# Side-chain chemistry at a nanobody interface with an excisionase family protein

A site built from short side chains, exposed backbone and scattered charges offers a binder little hydrophobic surface to bury. Its polar groups are already satisfied by water, so any that become covered need suitable new partners. This is the problem posed here by an excisionase family DNA binding protein from Micrococcales. All structures and binding effects below are estimates from computation and would have to be confirmed by experiment.

Target sequence: MPAFTQSPPIISIPEAAARGYASEATLRRHIRAGRLPAIRIGHRIKLRVADLDAHVDAAGVSPVDSAISVIADHVDDLDEAHRARLSALLGGDAA

Starting nanobody (VHH): EVQLVESGGGVVQPGGSLRLSCVASRIIVSLNNMAWYRQTPGNQRDWLATITSDGRLYYADSVKGRFTVSRDNAKNTVYLQMNSLRPEDTALYYCRDFNSGYWGQGTLVTVSS

Predicted complex (target, then binder):
Amino acid sequence: MPAFTQSPPIISIPEAAARGYASEATLRRHIRAGRLPAIRIGHRIKLRVADLDAHVDAAGVSPVDSAISVIADHVDDLDEAHRARLSALLGGDAA
Amino acid sequence: EVQLVESGGGVVQPGGSLRLSCVASRIIVSLNNMAWYRQTPGNQRDWLATITSDGRLYYADSVKGRFTVSRDNAKNTVYLQMNSLRPEDTALYYCRDFNSGYWGQGTLVTVSS
């Protein structure tokens, strides 16, 4: 029988954000979109650590996703030159 | 490929101190949420501390007040300063980059009298 001396396998949204998984806003957005499973215990929403880790593994394969997350967190700091450069890089057909 | 290399582990007496380092390549540590975990045999990795990309610090209750996470952006390195070490802190210590999901190979800390 494996020992259960480990951290709790279910944590709150603020705890997940504090651990570095994503911002609370991003976590809630992914829950609403159905991409991150959540459970309700009482009046609180909880997340399984295993689901959080699987969510990171699926998103964290690409350095591009990392860069997008950083830009999203600092969008108010982008000047017109930054935005022009991003637009030029993204100017290819998306579809 | 992202590489994270932990170092600074060793044998220390209870009450002692160690500083762990995590040197990163192919990511920029100041642009990512970076964390420290530890693992004892037969158990999953336990979260200890996080430094977020915007510099906020978070700690597990078990280490709050004893451990300090920091970074040196010029060296692309994250640190864990461990003070007032106890035998239960004996573990393999890992750093983690949350954007790639990548782990280091770990550095062993042994706290024994």

Residues are numbered sequentially along each chain, without an antibody numbering scheme. In the starting model, binder Asn33, Trp47, Thr50, Tyr58 and Phe98 gather around target Ala18 to Tyr21, where a helix runs into a loop. Binder Arg96 pairs with target Asp53, and binder Asn99 rests on target Ser66. Framework residues Asn43 and Asp46 meet Gln6 and Ser7 near the target's N terminus. Each trial makes one change to the parent sequence, the best design at that point, and is compared with it.

## CDR3 and CDR2 at the helix-to-loop junction

In trial 1, the CDR3 change F98L gives a nanobody that is predicted to bind more weakly. Phe98 lies against target Arg19, Gly20 and Tyr21, whereas the leucine variant cannot be placed reliably on the target. Leucine is also hydrophobic, so the result suggests that the flat shape of the ring matters here. The starting design remains the parent sequence.

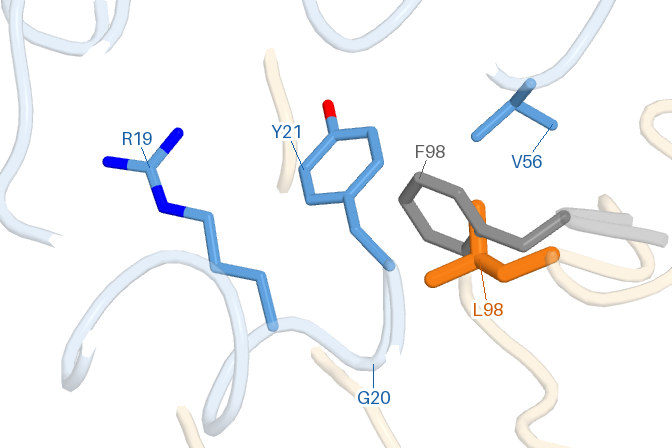
F98L is shown with the old side chain in gray, the new one in orange, and target Arg19, Gly20, Tyr21 and Val56 in blue. Each close-up shows one of several predicted models, with close polar atoms joined by dashes; a bond that most other predictions lack is treated as absent in the text.

Trial 2 tests F98S, which is also predicted to bind more weakly. No dependable model of the complex emerges. Serine is small and polar, and it probably leaves bare most of the target surface that the phenyl ring covers.

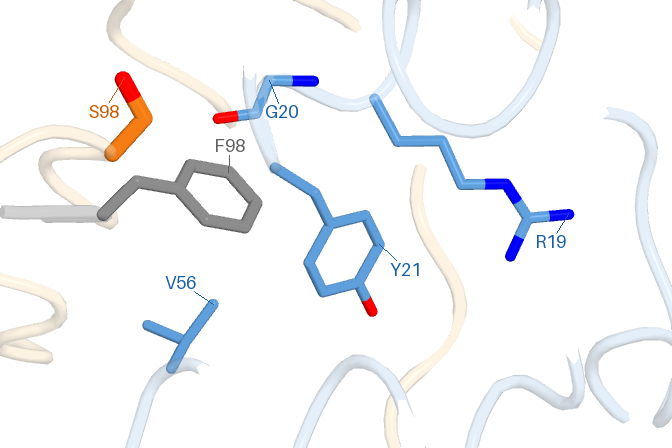
F98S is shown beside target Arg19, Gly20, Tyr21 and Val56.

With T50Y in CDR2, trial 3, the design is predicted to bind more weakly. Thr50 sits against target Arg19 and hydrogen-bonds to its backbone, but the tyrosine variant has no well-defined binding position. Tyrosine carries its hydroxyl at the far end of a rigid ring, which plausibly overshoots the backbone partner and crowds a close contact.

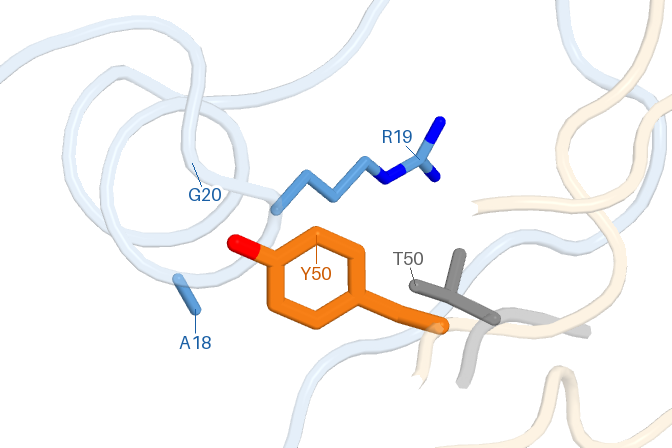
T50Y is shown with target Ala18, Arg19 and Gly20.

## CDR1 and the rim of the interface

The N33D variant of trial 4 is predicted to bind more weakly. Asn33, in CDR1, touches target Gly20 and hydrogen-bonds to its backbone. With aspartate, the arrangement of the complex becomes uncertain. The two side chains are nearly the same size, which points to chemistry: a carboxylate lacks the amide's hydrogen-bond donor and would be a poor neighbor for backbone carbonyls.

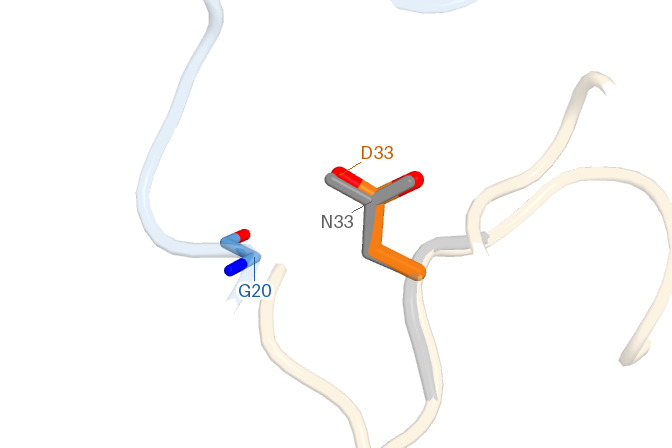
The N33D variant is overlaid on the parent's pose, next to target Gly20.

Trial 5 makes the adjacent change N32R, and the nanobody is predicted to bind more weakly. Asn32 only grazes target Ser66, and the arginine variant yields no trustworthy complex. Losing so faint a contact does not explain the result, although the added bulk or charge may be hard to accommodate.

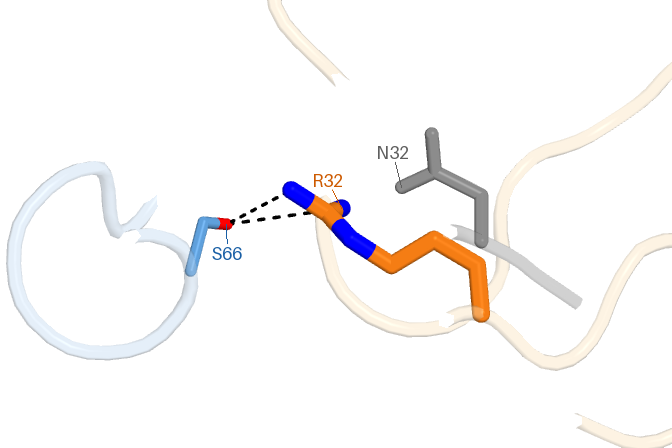
N32R is shown near target Ser66.

A35D, the CDR1 change of trial 6, is likewise predicted to bind more weakly. Ala35 makes marginal contact with target Arg19. An aspartate might seem a natural partner for that arginine, yet the variant settles into no convincing orientation. One possible reason is that a carboxylate at this position loses its surrounding water without reaching a good salt-bridge geometry.

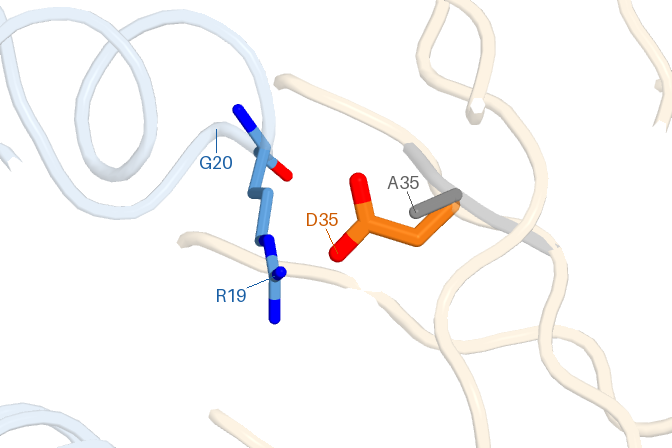
The A35D variant is overlaid on the parent's pose, with target Arg19 and Gly20.

In trial 7, S53Q in CDR2 is predicted to bind about as tightly as the parent sequence. Binder Ser53 has no persistent contact with the target, and the longer glutamine just brushes target Val70 and His74. That extra reach apparently adds little, and the change is not kept.

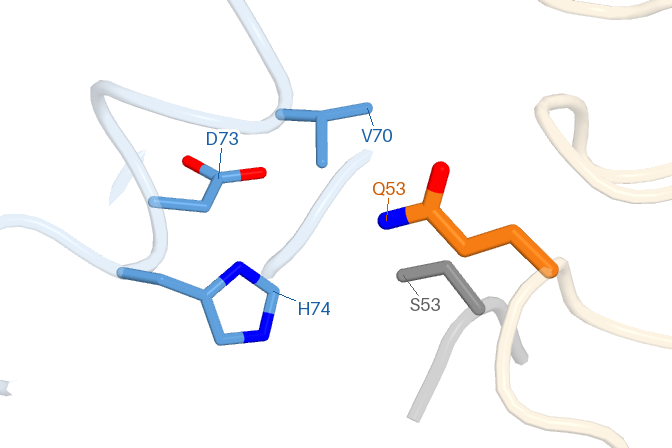
S53Q is shown with target Val70, Asp73 and His74.

L31H, in trial 8, leaves predicted binding essentially unchanged. Leu31 of CDR1 skims target Val70, while histidine finds no lasting partner. The leucine contact therefore seems to contribute little in this background. The parent sequence is still the starting design.

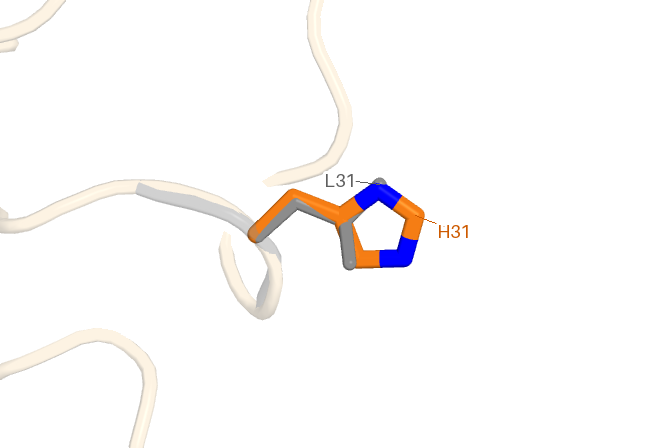
L31H is shown with the old binder overlaid on the new pose and no target residue near enough to draw.

## The CDR3 contact patch

Trial 9 introduces R96S, and the design is predicted to bind more weakly. Arg96 forms a salt bridge with Asp53 on a target helix. Serine has neither the charge nor the length to do so, and the variant cannot be positioned with confidence. The ion pair probably helps fix the nanobody's orientation.

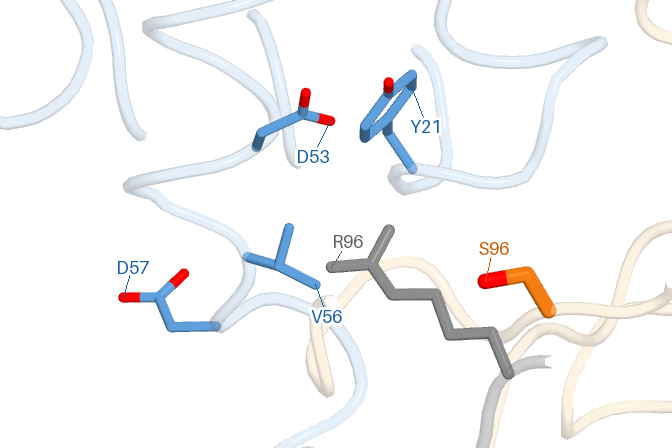
R96S is shown with target Tyr21, Asp53, Val56 and Asp57.

F98Y, in trial 10, is predicted to bind more weakly. The change only adds a hydroxyl to the ring that covers target Arg19, Gly20 and Tyr21, yet the bound arrangement is no longer clear. The tip of the ring may have no room or partner for a polar group. Together with the leucine and serine results, this suggests a preference for a side chain that is both flat and nonpolar.

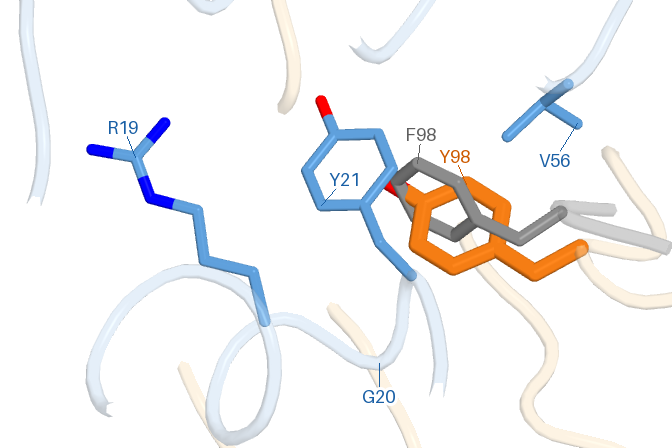
F98Y is shown against target Arg19, Gly20, Tyr21 and Val56.

## The target backbone and the acidic helices

In trial 11, the CDR2 change Y58T gives a design that is predicted to bind more tightly. Tyr58 simply leans on target Ala18. Threonine preserves that contact and adds a hydrogen bond to the Ala18 backbone, probably because its short side chain holds the hydroxyl at a suitable distance. Binder Thr50 treats target Arg19 in much the same way. Y58T enters the parent sequence.

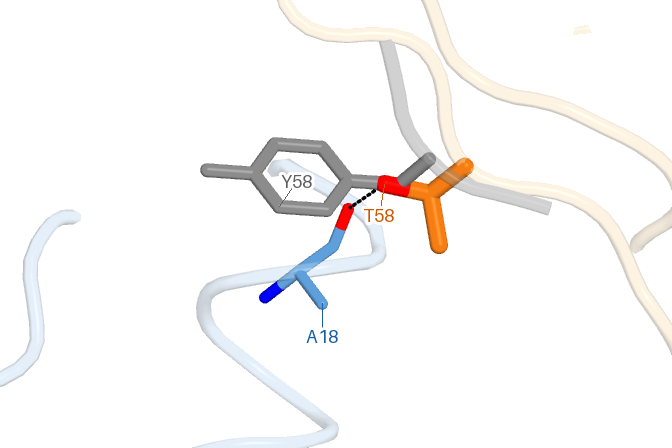
Y58T is shown beside target Ala18.

Trial 12 adds N33R in CDR1, and this variant is predicted to bind more tightly than the Y58T parent. Asparagine engages only target Gly20. Arginine hydrogen-bonds to the backbone of target Gly20 and Tyr21 and to Ser69, and it lies against target Asp73, with which it forms a salt bridge. Its length and its donor-rich, positive guanidinium group appear to let it link the loop to a neighboring helix.

Contacts also appear elsewhere. Binder Leu31 gains a backbone hydrogen bond to target His74, binder Phe98 reaches target Val56, and binder Asn99 hydrogen-bonds to target Ser69. The parent sequence now carries N33R and Y58T.

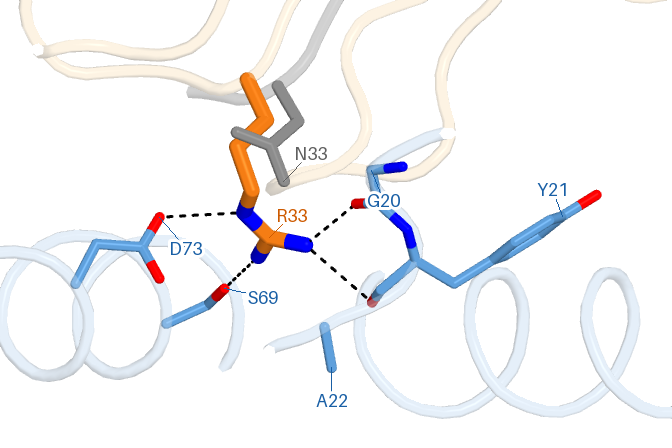
N33R is shown among target Gly20, Tyr21, Ala22, Ser69 and Asp73.

With R33S, trial 13, the nanobody is predicted to bind far more weakly. Serine still touches target Gly20, but arginine's hydrogen bonds and its salt bridge to target Asp73 are gone. Binder Asn43 and Phe98 also lose their packing against target Gln6 and Val56, respectively, and binder Asn99 loses its hydrogen bond to target Ser69. These wider losses suggest that Arg33 helps seat the rest of the interface.

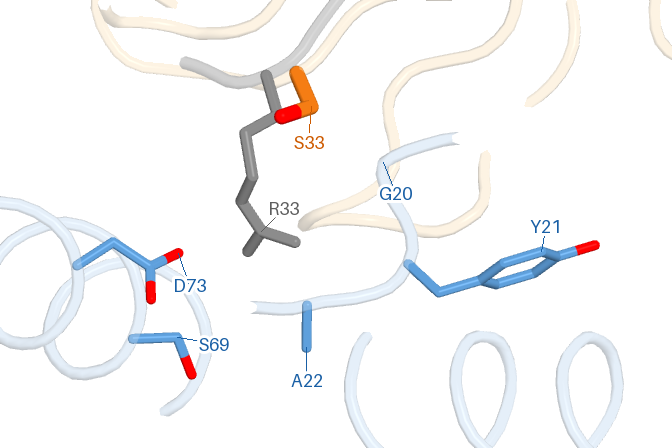
R33S is shown with target Gly20, Tyr21, Ala22, Ser69 and Asp73.

The CDR3 variant R96Y, in trial 14, is predicted to bind much more weakly. In the current parent sequence, Arg96 forms salt bridges with target Asp53 and Asp57. Tyrosine is large but neutral, and no credible complex is obtained with it. Since neither a small nor a bulky uncharged residue substitutes for arginine, positive charge is the likely requirement.

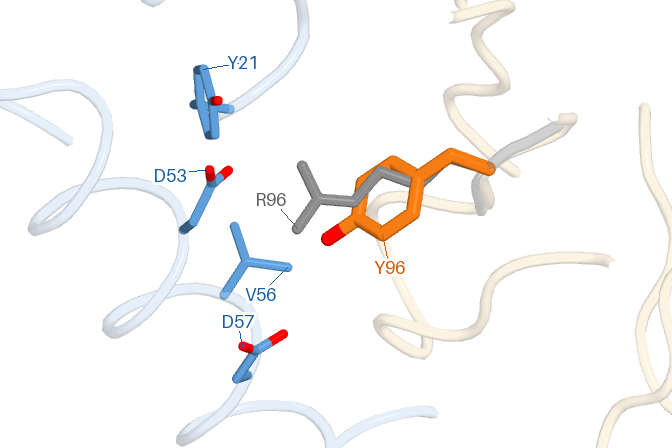
The R96Y variant is overlaid on the parent's pose, with target Tyr21, Asp53, Val56 and Asp57.

Trial 15 tests R33T, which is predicted to bind far more weakly. Where Arg33 connects target Gly20 and Tyr21 with Ser69 and Asp73, the threonine variant has no settled position on the target. A hydroxyl can donate a hydrogen bond, but this short, neutral side chain presumably cannot span the same gap.

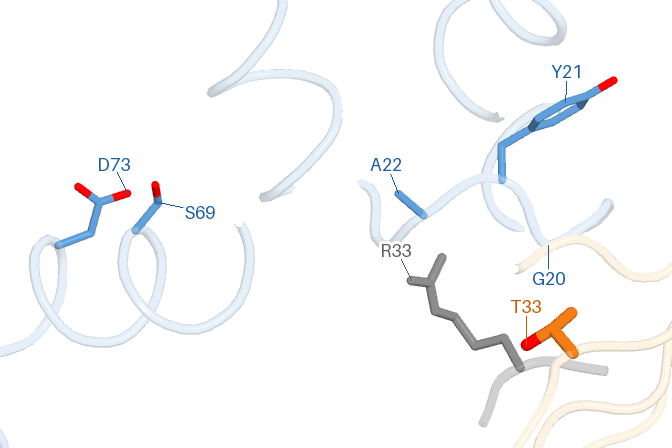
R33T is shown beside target Gly20, Tyr21, Ala22, Ser69 and Asp73.

After R33I, in trial 16, the design is again predicted to bind far more weakly. Its binding geometry is unresolved, and the isoleucine side chain can neither hydrogen-bond to the target loop nor pair with target Asp73. Hydrophobic bulk seems to be no substitute for arginine's reach and charge. Arg33 stays in the parent sequence.

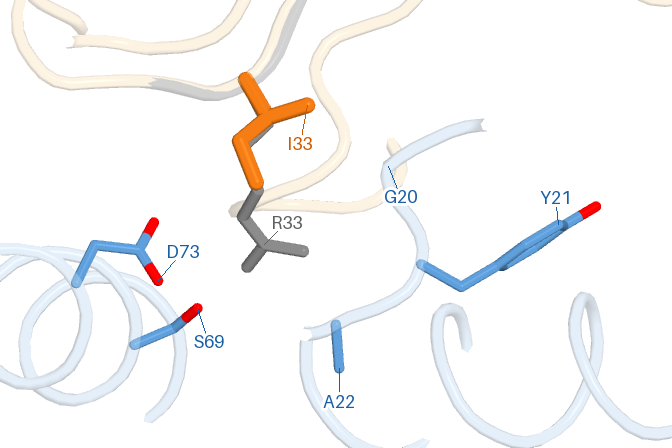
The R33I variant is overlaid on the parent's pose, with target Gly20, Tyr21, Ala22, Ser69 and Asp73.

## The CDR1 and CDR2 flanks

In trial 17, L31I in CDR1 is predicted to bind more weakly. Leu31 makes a backbone hydrogen bond to target His74, whereas isoleucine holds no stable contact and the nanobody shifts on the target. Binder Arg33 no longer packs against target Asp73, and both Arg33 and Asn99 lose their hydrogen bonds to target Ser69. Isoleucine branches next to the main chain and may alter the loop's conformation. Histidine lacks that branch and is tolerated in trial 8, although in a different parent sequence. Leu31 is retained.

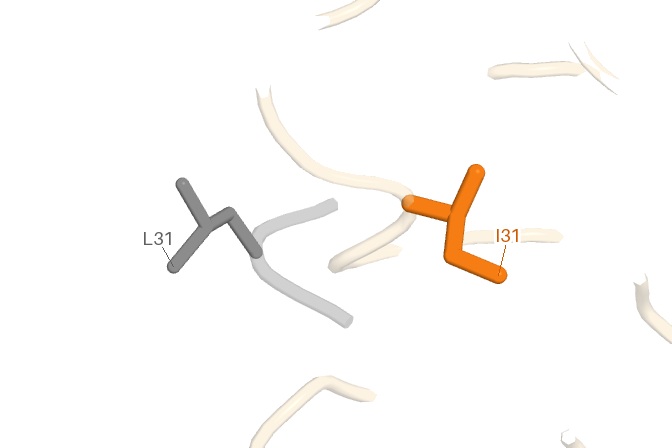
L31I is shown with the old binder overlaid on the new pose and no target residue within drawing range.

Trial 18 makes the CDR2 change T52L, and the nanobody is predicted to bind more tightly. Thr52 has no consistent target contact, while leucine lightly touches target Ala17, Ala18 and Gly20. Binder Ser53 now rests on target Asp73, and binder Asn99 gains a backbone hydrogen bond to target Ser69, although Arg33 loses its own bond to that serine. Leucine's direct contacts seem too faint to explain the gain alone, so a small adjustment of the surrounding interface may contribute. The change is kept.

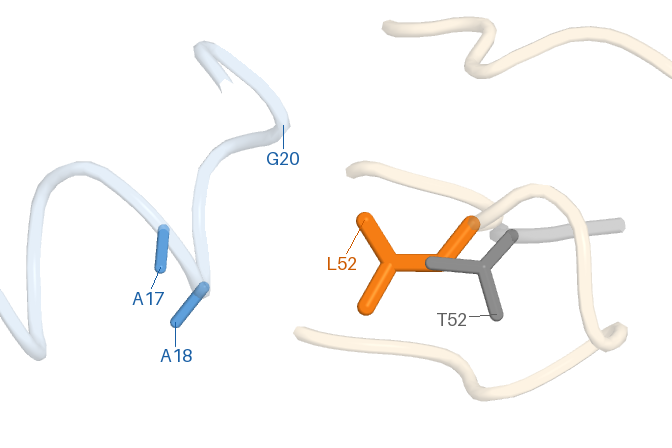
T52L is shown near target Ala17, Ala18 and Gly20.

## The interface as a whole

The best design combines N33R, T52L and Y58T. It is predicted to bind far more tightly than the starting nanobody, and its modelled interface carries moderate confidence.

Final sequence: EVQLVESGGGVVQPGGSLRLSCVASRIIVSLNRMAWYRQTPGNQRDWLATILSDGRLTYADSVKGRFTVSRDNAKNTVYLQMNSLRPEDTALYYCRDFNSGYWGQGTLVTVSS

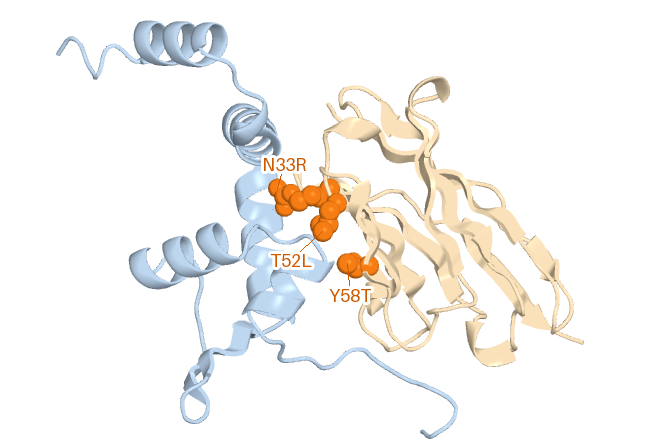
The final complex is shown with the target in pale blue, the binder in pale orange, and the side chains that differ from the start as orange spheres.

The predictions favor a binder that satisfies the target backbone from Ala18 to Tyr21 and answers the nearby aspartates with long, positive side chains. Binder Arg33 does both, joining that backbone to target Asp73, while binder Arg96 pairs with target Asp53. Replacing these arginines produces the largest predicted losses. Threonine is favored over tyrosine at binder positions 50 and 58, where a short hydroxyl side chain meets the backbone of target Arg19 and Ala18. Position 98 favors a plain phenyl ring against target Arg19 to Tyr21 and Val56.

Around this core, the models favor leucine at binder position 52 and keep Leu31 against target Val70 and His74. Binder Asn99 makes polar contacts along the same target helix. In the framework, Trp47 lies on target Arg19, and Thr40, Asn43 and Asp46 meet the target's N-terminal loop. No trial tests Asn99 or these framework positions.

The predictions disfavor neutral replacements for either arginine, aspartate at binder positions 33 and 35, isoleucine at 31, and leucine, serine or tyrosine at 98. They also disfavor arginine at position 32, directly beside the position where it helps. Positive charge appears to suit this target when it is placed within reach of a carboxylate.